User: The target is Complex III assembly factor LYRM7 from Phlebotominae: MSATKLNVLQIFKKLHRTSHGVFRNDSHALSAVRMKINEEFRKNSGCKDAEEIQKLIKLAEEVETELRTSVVQAKIIK

The starting binder is this nanobody: EVQLVESGGGLVQAGGSLRLSCVASGISVFINKLAWYRQPPGNERDWVATIDLFLPKYADSVKGRFTVSRDNAKNTLYLQMNSLEPEDTATYYCWDDDNKIWGQGTLVTVSS

In silico complex, binder last:
């Protein structure tokens, strides 16, 4: 596994860990966020272009920062 | 219940700027796939921009001039519109793609 692929796995795992911490009391929100993270990374799992992979890593880092710093656990009314 | 309430529309001179807001309830602006659409007078609704968890996407006609963003604390989606042209005149709608819900719209008029 290339160093770039290891970095992708690292940020993927970090996103899931942060999501669990933020949404641990809101199972609907946690499930929705996990599904979207999994889908985005699955869509890009075959990418071999280093520039596109680095773009994905940067996007994922930005989303993780937003989730950790600005997302408040919301009450979701269904 | 899910509700989307747009505001911030008005009259602006060509070349000017305007920021629209879409206050959401019953959903999370961070989680849900949200979009801006616009309906020019006498025409159909046109897609403007979409934001999901990741990178937003824009119609070619607004790229570089319009920016979507979200304020998670206020559960609000924004559309920043710069370098406005008379062709941007329309009623702007917020759309929740996950629940298929429209807001009521806010009118933007760009005068030359």
């Amino acid at each position: 596994m290339s160093a770039t692929k290891l970095n992708v796995l690292q940020i993927f795992k970090k996103l899931h860990r942060t999501s669990h911490g933020v949404f641990r009391n809101d199972s609907h929100a946690l499930s929705a966020v996990r599904m979207k993270i999994n889908e985005e990374f699955r869509k890009n799992s075959g990418c071999k272009d280093a520039e596109e992979i680095q773009k994905l890593i940067k996007l994922a880092e930005e989303v993780e920062t937003e989730l950790r710093t600005s997302v408040v656990q919301a009450k979701i009314i269904k | 219940e899910v509700q989307l309430v747009e505001s911030g529309g008005g009259l602006v001179q060509a070349g000017g700027s305007l920021r629209l807001s879409c206050v959401a309830s019953g959903i999370s602006v961070f989680i849900n796939k949200l979009a801006w659409y616009r309906q020019p007078p006498g025409n159909e609704r046109d897609w403007v921009a979409t934001i999901d968890l990741f990178l937003p996407k824009y119609a070619d006609s607004v790229k570089g001039r319009f920016t979507v963003s979200r304020d998670n604390a206020k559960n609000t989606l924004y559309l920043q519109m710069n370098s406005l042209e008379p062709e941007d005149t329309a009623t702007y709608y917020c759309w929740d793609d996950d629940n298929k819900i429209w807001g009521q719209g806010t009118l933007v008029t760009v005068s030359s």

How does it sit?

Advisor: It lies against a largely helical surface. All structures and binding outcomes here are computed, not measured, and numbering runs sequentially along each chain, without an antibody scheme.

In the binder's CDR1, F30 rests on target V63, E66, L67 and V71, and I31 on target F23, A29 and V33. In CDR2, L53, F54 and L55 cover a patch including target I37, L59, A60 and V63. Binder D52 and D98 form salt bridges with target K36, while framework R70 and N72 engage target E66.

User: Is predicted binding preserved, improved or reduced following L55K?

Advisor: Improved, so this mutant becomes the running best, on which further mutations are built. Both leucine and lysine lie against target L59, so the contacts leave the gain unexplained. Lysine may suit the site by adding a charge near target E40 while keeping a hydrocarbon stem.

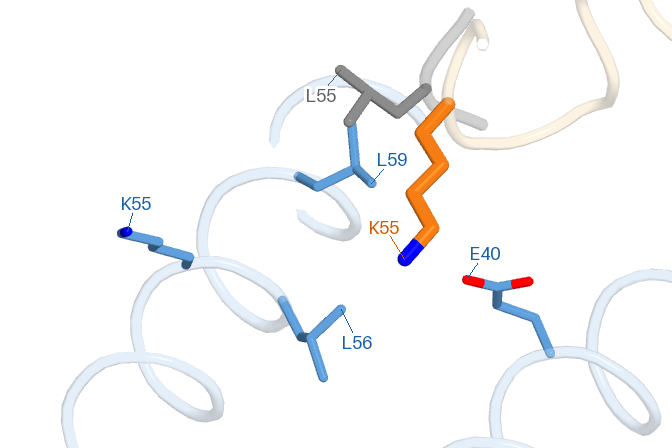
L55K near target E40 and L59, with the old side chain gray, the new one orange and target residues blue. Throughout, dashed lines are the polar contacts of just the one model drawn; the text follows the consensus of the predictions, so the two can differ.

User: Is F30L expected to increase affinity?

Advisor: No, a decrease is expected, and F30 stays. Leucine keeps target E66 and L67 but loses V63 and V71, and binder D52 loses its salt bridge. The aromatic ring probably spans a patch too wide for leucine.

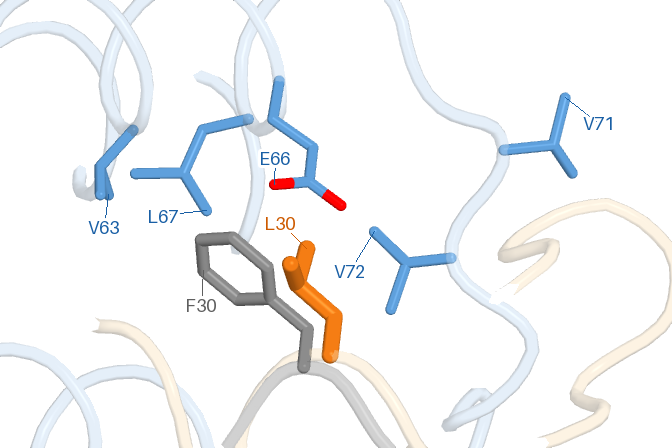
F30L with target V63, E66, L67 and V71.

User: Is L53V a predicted improvement over the running best?

Advisor: No, it's on par and is not kept. Valine still meets target K36 but falls short of V63, and the binder's D52 salt bridge disappears. Neither contact seems essential.

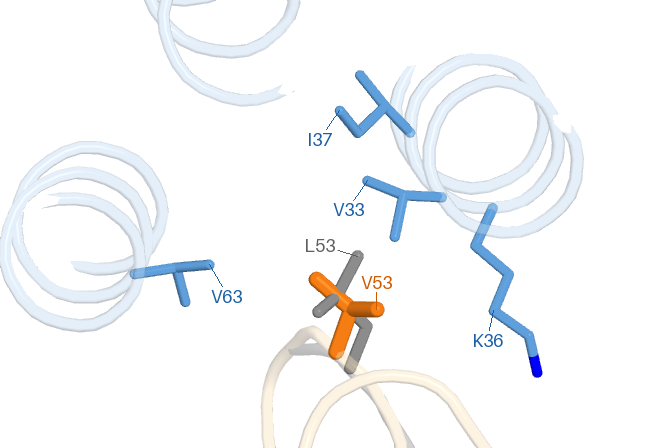
L53V with target K36 and V63.

User: Should N32K be considered a gain-of-binding mutant?

Advisor: No, it loses heavily in the prediction and is dropped. This CDR1 asparagine only grazes target K36, and with lysine the binder cannot be placed reliably. Repulsion between the lysines or a disturbed loop could be responsible, but both are guesses.

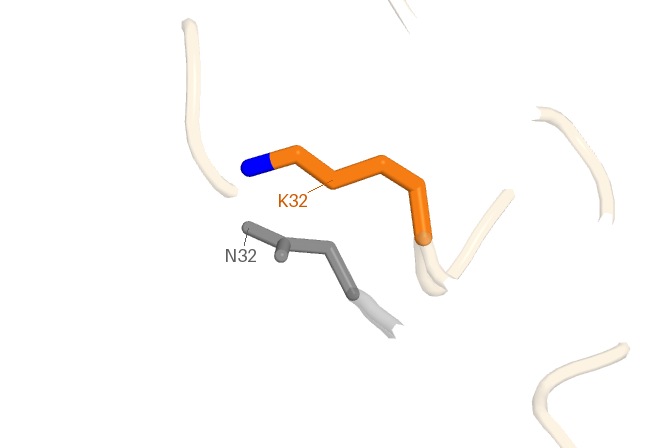
N32K, with no target residue close enough to be drawn.

User: Is F30W+F54Y predicted to improve on the running best?

Advisor: No, it's a large step backward. Binder F30 covers the patch around target L67, and F54 nestles among target L15, I37, E40, L59, A60 and V63. With both rings enlarged, no dependable binding arrangement emerges. Crowding is plausible, but this pair cannot show which mutation is to blame.

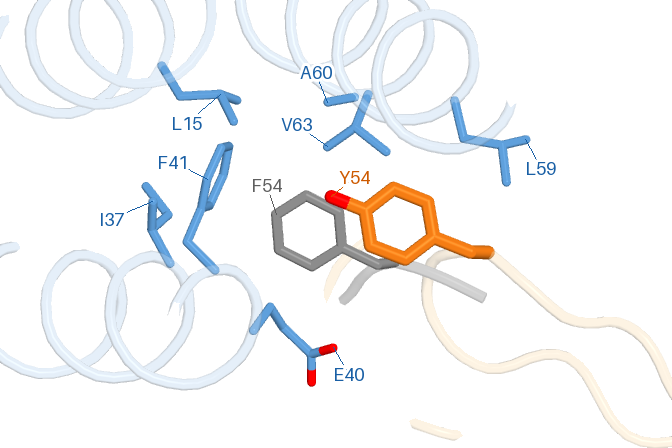
F54Y from F30W+F54Y, with target L15, I37, E40, A60 and V63.

User: Is predicted binding preserved, improved or reduced following F54Y alone?

Advisor: Reduced, and the binder's placement is again uncertain, so F54 stays. Its mostly hydrophobic pocket may lack room or a partner for a hydroxyl. The double mutant fares worse, suggesting that F30W adds a cost of its own.

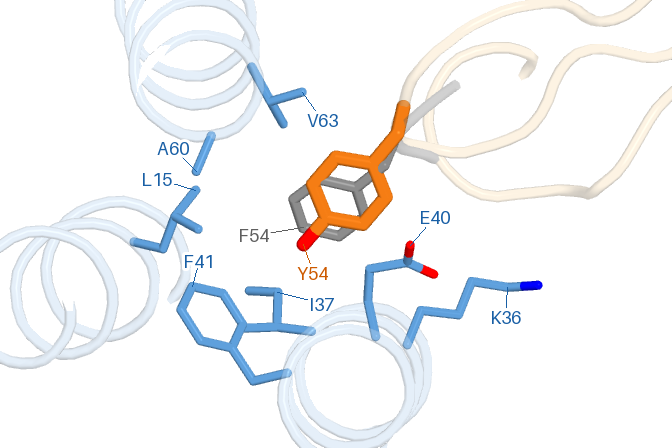
F54Y with target L15, I37, F41, A60 and V63.

User: Is K33R expected to increase affinity?

Advisor: No change is expected, and it is not kept. Either long, positive side chain at this CDR1 position merely brushes target K36. Binder D52 loses its bridge to K36 and sits near the like-charged target E40, at no apparent net cost.

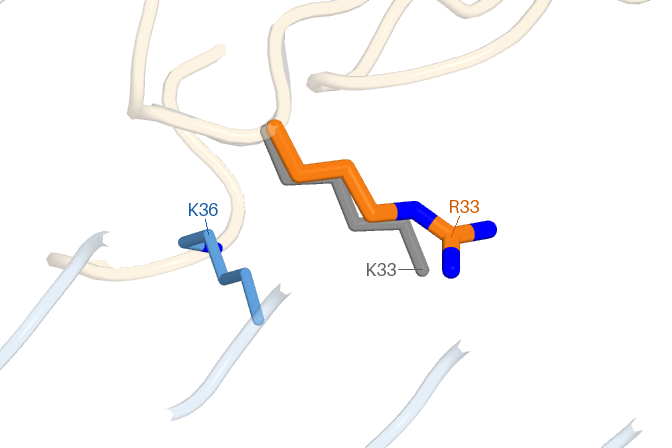
K33R beside target K36.

User: Is I31R a predicted improvement over the running best?

Advisor: No, it's a step backward. Arginine keeps the backbone hydrogen bond to target K36 and the contact with A29, and adds a hydrogen bond to target H28. However, it gives up isoleucine's packing against target F23, V33 and K36, which the new bond apparently cannot replace.

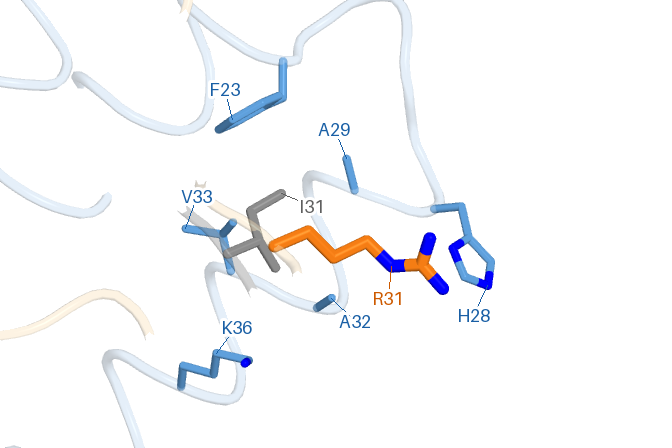
I31R with target F23, H28, A29, V33 and K36.

User: Should K33T be considered a gain-of-binding mutant?

Advisor: Yes, it gains predicted binding and becomes the running best. Threonine turns a glancing contact with target K36 into a hydrogen bond, although the binder's D52 salt bridge is lost. A small, neutral hydroxyl probably suits that target lysine better than either positive side chain does.

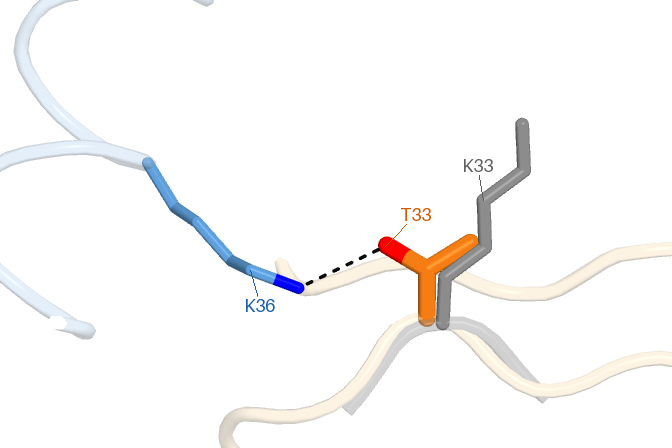
K33T beside target K36.

User: Is D52L predicted to improve on the running best?

Advisor: No, it's a step backward. Leucine removes a negative CDR2 charge close to target E40, but only skims target E40 and K43, and binder F54 loses target I37. The aspartate may help shape the loop, though the contacts do not settle this.

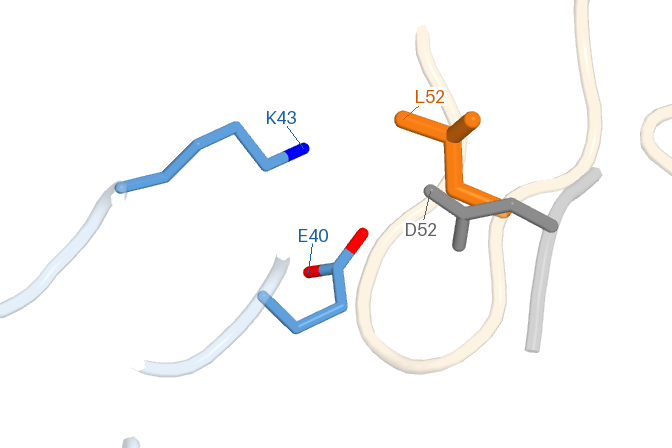
D52L with target E40 and K43.

User: Is predicted binding preserved, improved or reduced following F30I?

Advisor: Sharply reduced, with no trustworthy placement of the binder. Isoleucine is hydrophobic, but its branched shape presumably cannot copy the flat ring's fit from target V63 to V71.

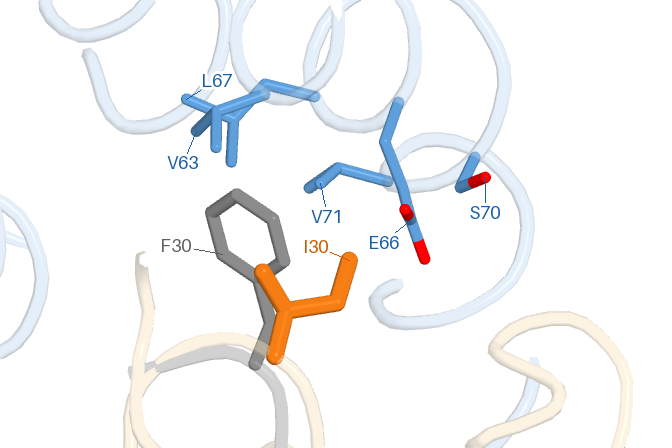
F30I with target V63, E66, L67 and V71.

User: Is S28Y expected to increase affinity?

Advisor: Yes, a large increase is expected, making this the running best. The CDR1 serine has no lasting contact with the target. Tyrosine reaches target F23 and A29 and hydrogen-bonds to D26 in a target loop. Its ring and hydroxyl seem well matched to this hydrophobic spot with a polar edge.

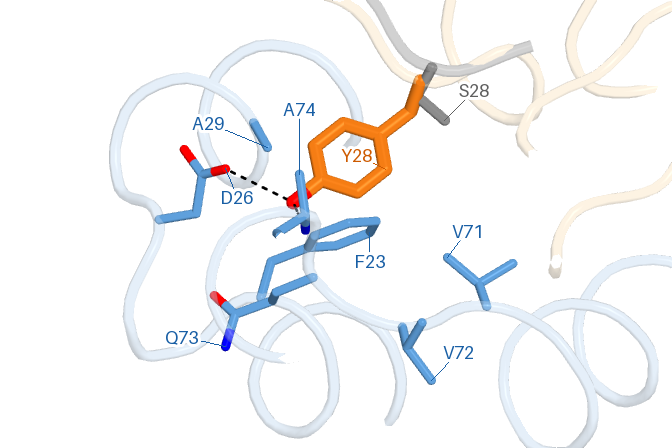
S28Y with target F23, D26 and A29.

User: With Y28 in place, is F30L a predicted improvement over the running best?

Advisor: No, it's again a step backward. Leucine holds target E66 and L67 but releases V63 and V71, as before. The tyrosine does not appear to make the ring at binder position 30 dispensable.

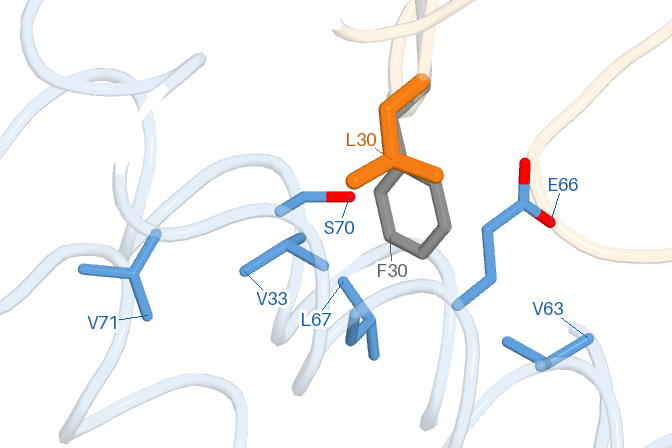
F30L with target V63, E66, L67 and V71.

User: Should Y28T be considered a gain-of-binding mutant?

Advisor: No, it loses a great deal of predicted binding. The contacts with target F23, A29 and D26 all vanish. Like the original serine, threonine has a hydroxyl but seems too short to use it here.

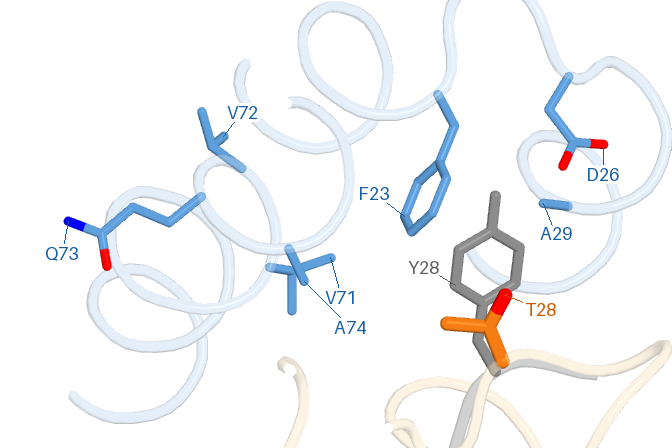
Y28T with target F23, D26 and A29.

User: Is Y28L predicted to improve on the running best?

Advisor: No, it's a step backward, though a smaller one than Y28T. Leucine still reaches target F23 but loses A29 and the hydrogen bond to D26. Hydrophobic bulk seems to supply only part of tyrosine's benefit, so Y28 stays.

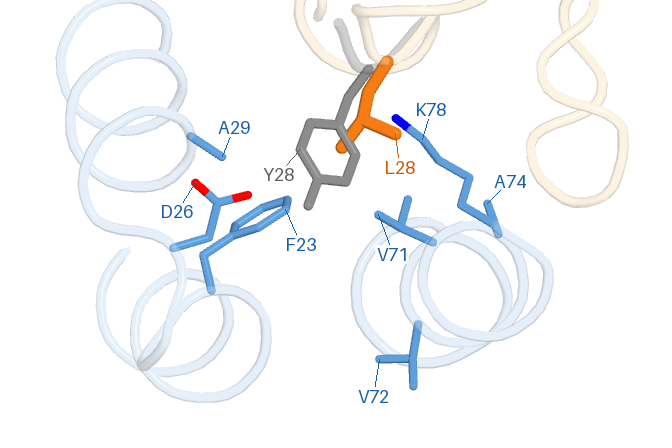
Y28L with target F23, D26 and A29.

User: Is predicted binding preserved, improved or reduced following F30S?

Advisor: Greatly reduced. Serine loses target V63 and E66 and makes only faint contact with L67 and V71. Binder L53 picks up target L67 but lets go of K36 and I37. The small polar side chain probably leaves much of the hydrophobic patch uncovered.

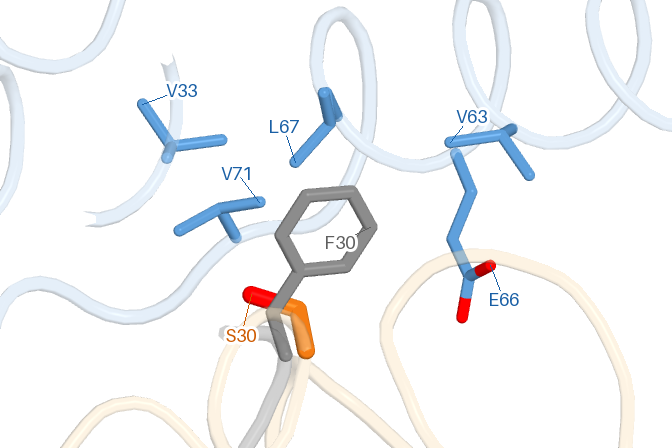
F30S with target V63, E66, L67 and V71.

User: Is L53V+P56K expected to increase affinity?

Advisor: Yes, an increase is expected, and both mutations enter the running best. Valine keeps target K36 but loses I37 and V63, and neither proline nor lysine at CDR2 position 56 stays in touch with the target. Binder I31 regains its backbone hydrogen bond to target K36, and binder D52 no longer sits close to target E40, so the loops may settle more favorably. L53V alone is neutral in an earlier design, but P56K is never tried alone, so neither can take the credit.

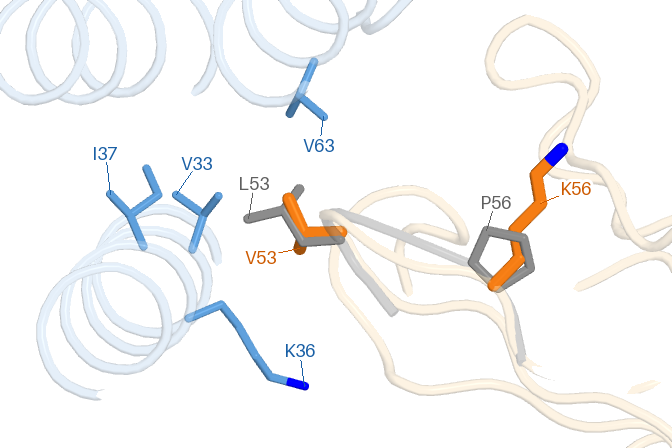
L53V+P56K with target V33, K36, I37 and V63.

User: Is F30Y+D98E a predicted improvement over the running best?

Advisor: No, it's a big step backward. Tyrosine hydrogen-bonds to the backbone of target V63 but loses the packing against V63 and V71. Glutamate keeps the CDR3 salt bridge to target K36. Elsewhere, binder F54 loses target F41 and A60, and binder K55 loses a salt bridge to target E40. The hydroxyl may shift the binder, but the two mutations' effects cannot be separated.

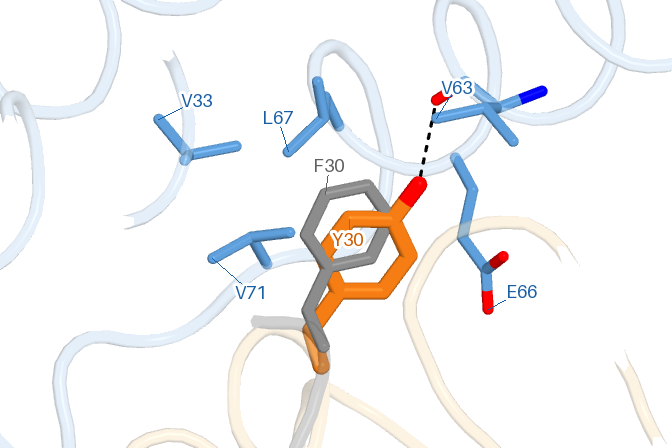
F30Y from F30Y+D98E, with target V63, E66, L67 and V71.

User: Should F30L+V53Y be considered a gain-of-binding mutant?

Advisor: No, it loses heavily in the prediction. Leucine again misses target V63 and V71. Tyrosine trades target K36 for V33, I37 and V63 and a hydrogen bond to S19, while binder N72 loses its packing against target S70 and V71. The new contacts do not rescue F30L, and how V53Y would fare alone is unknown.

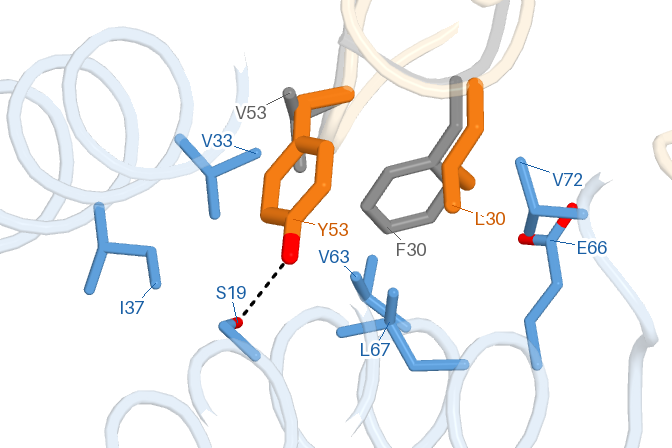
F30L+V53Y with target S19, V33, I37, V63 and L67.

User: Which design is best overall?

Advisor: The one carrying S28Y+K33T+L53V+L55K+P56K: EVQLVESGGGLVQAGGSLRLSCVASGIYVFINTLAWYRQPPGNERDWVATIDVFKKKYADSVKGRFTVSRDNAKNTLYLQMNSLEPEDTATYYCWDDDNKIWGQGTLVTVSS

It is predicted to bind far better than the start, and its interface is modelled with confidence.

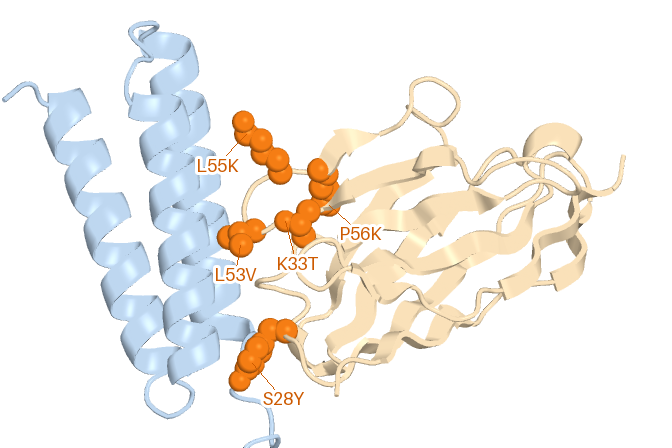
The whole final complex, with the target pale blue, the binder pale orange and side chains that differ from the start as orange spheres.

User: What does this target want from a binder?

Advisor: The predictions favor three aromatic anchors. Binder Y28 covers target F23, A29, Q73 and A74 and hydrogen-bonds to D26 and the A74 backbone. Binder F30 spans target V63, E66, L67 and V71, and binder F54 fills the pocket lined by target L15, I37, F41, A60 and V63. Hydrophobic binder I31 supports them against target F23 and V33.

Around this core, they favor a short hydrogen-bonding side chain at binder 33, facing target K36, and lysine at binder 55, which pairs with target E40 in the final design. Binder D98 bridges to target K36, and binder R70 and N72 hold target E66, though none of these three is tested alone. Binder position 53 accepts leucine or valine, with valine favored together with K56.

The predictions argue against replacing F30, shrinking Y28, adding a hydroxyl to F54, putting arginine at 31 or lysine at 32, and exchanging D52 for leucine.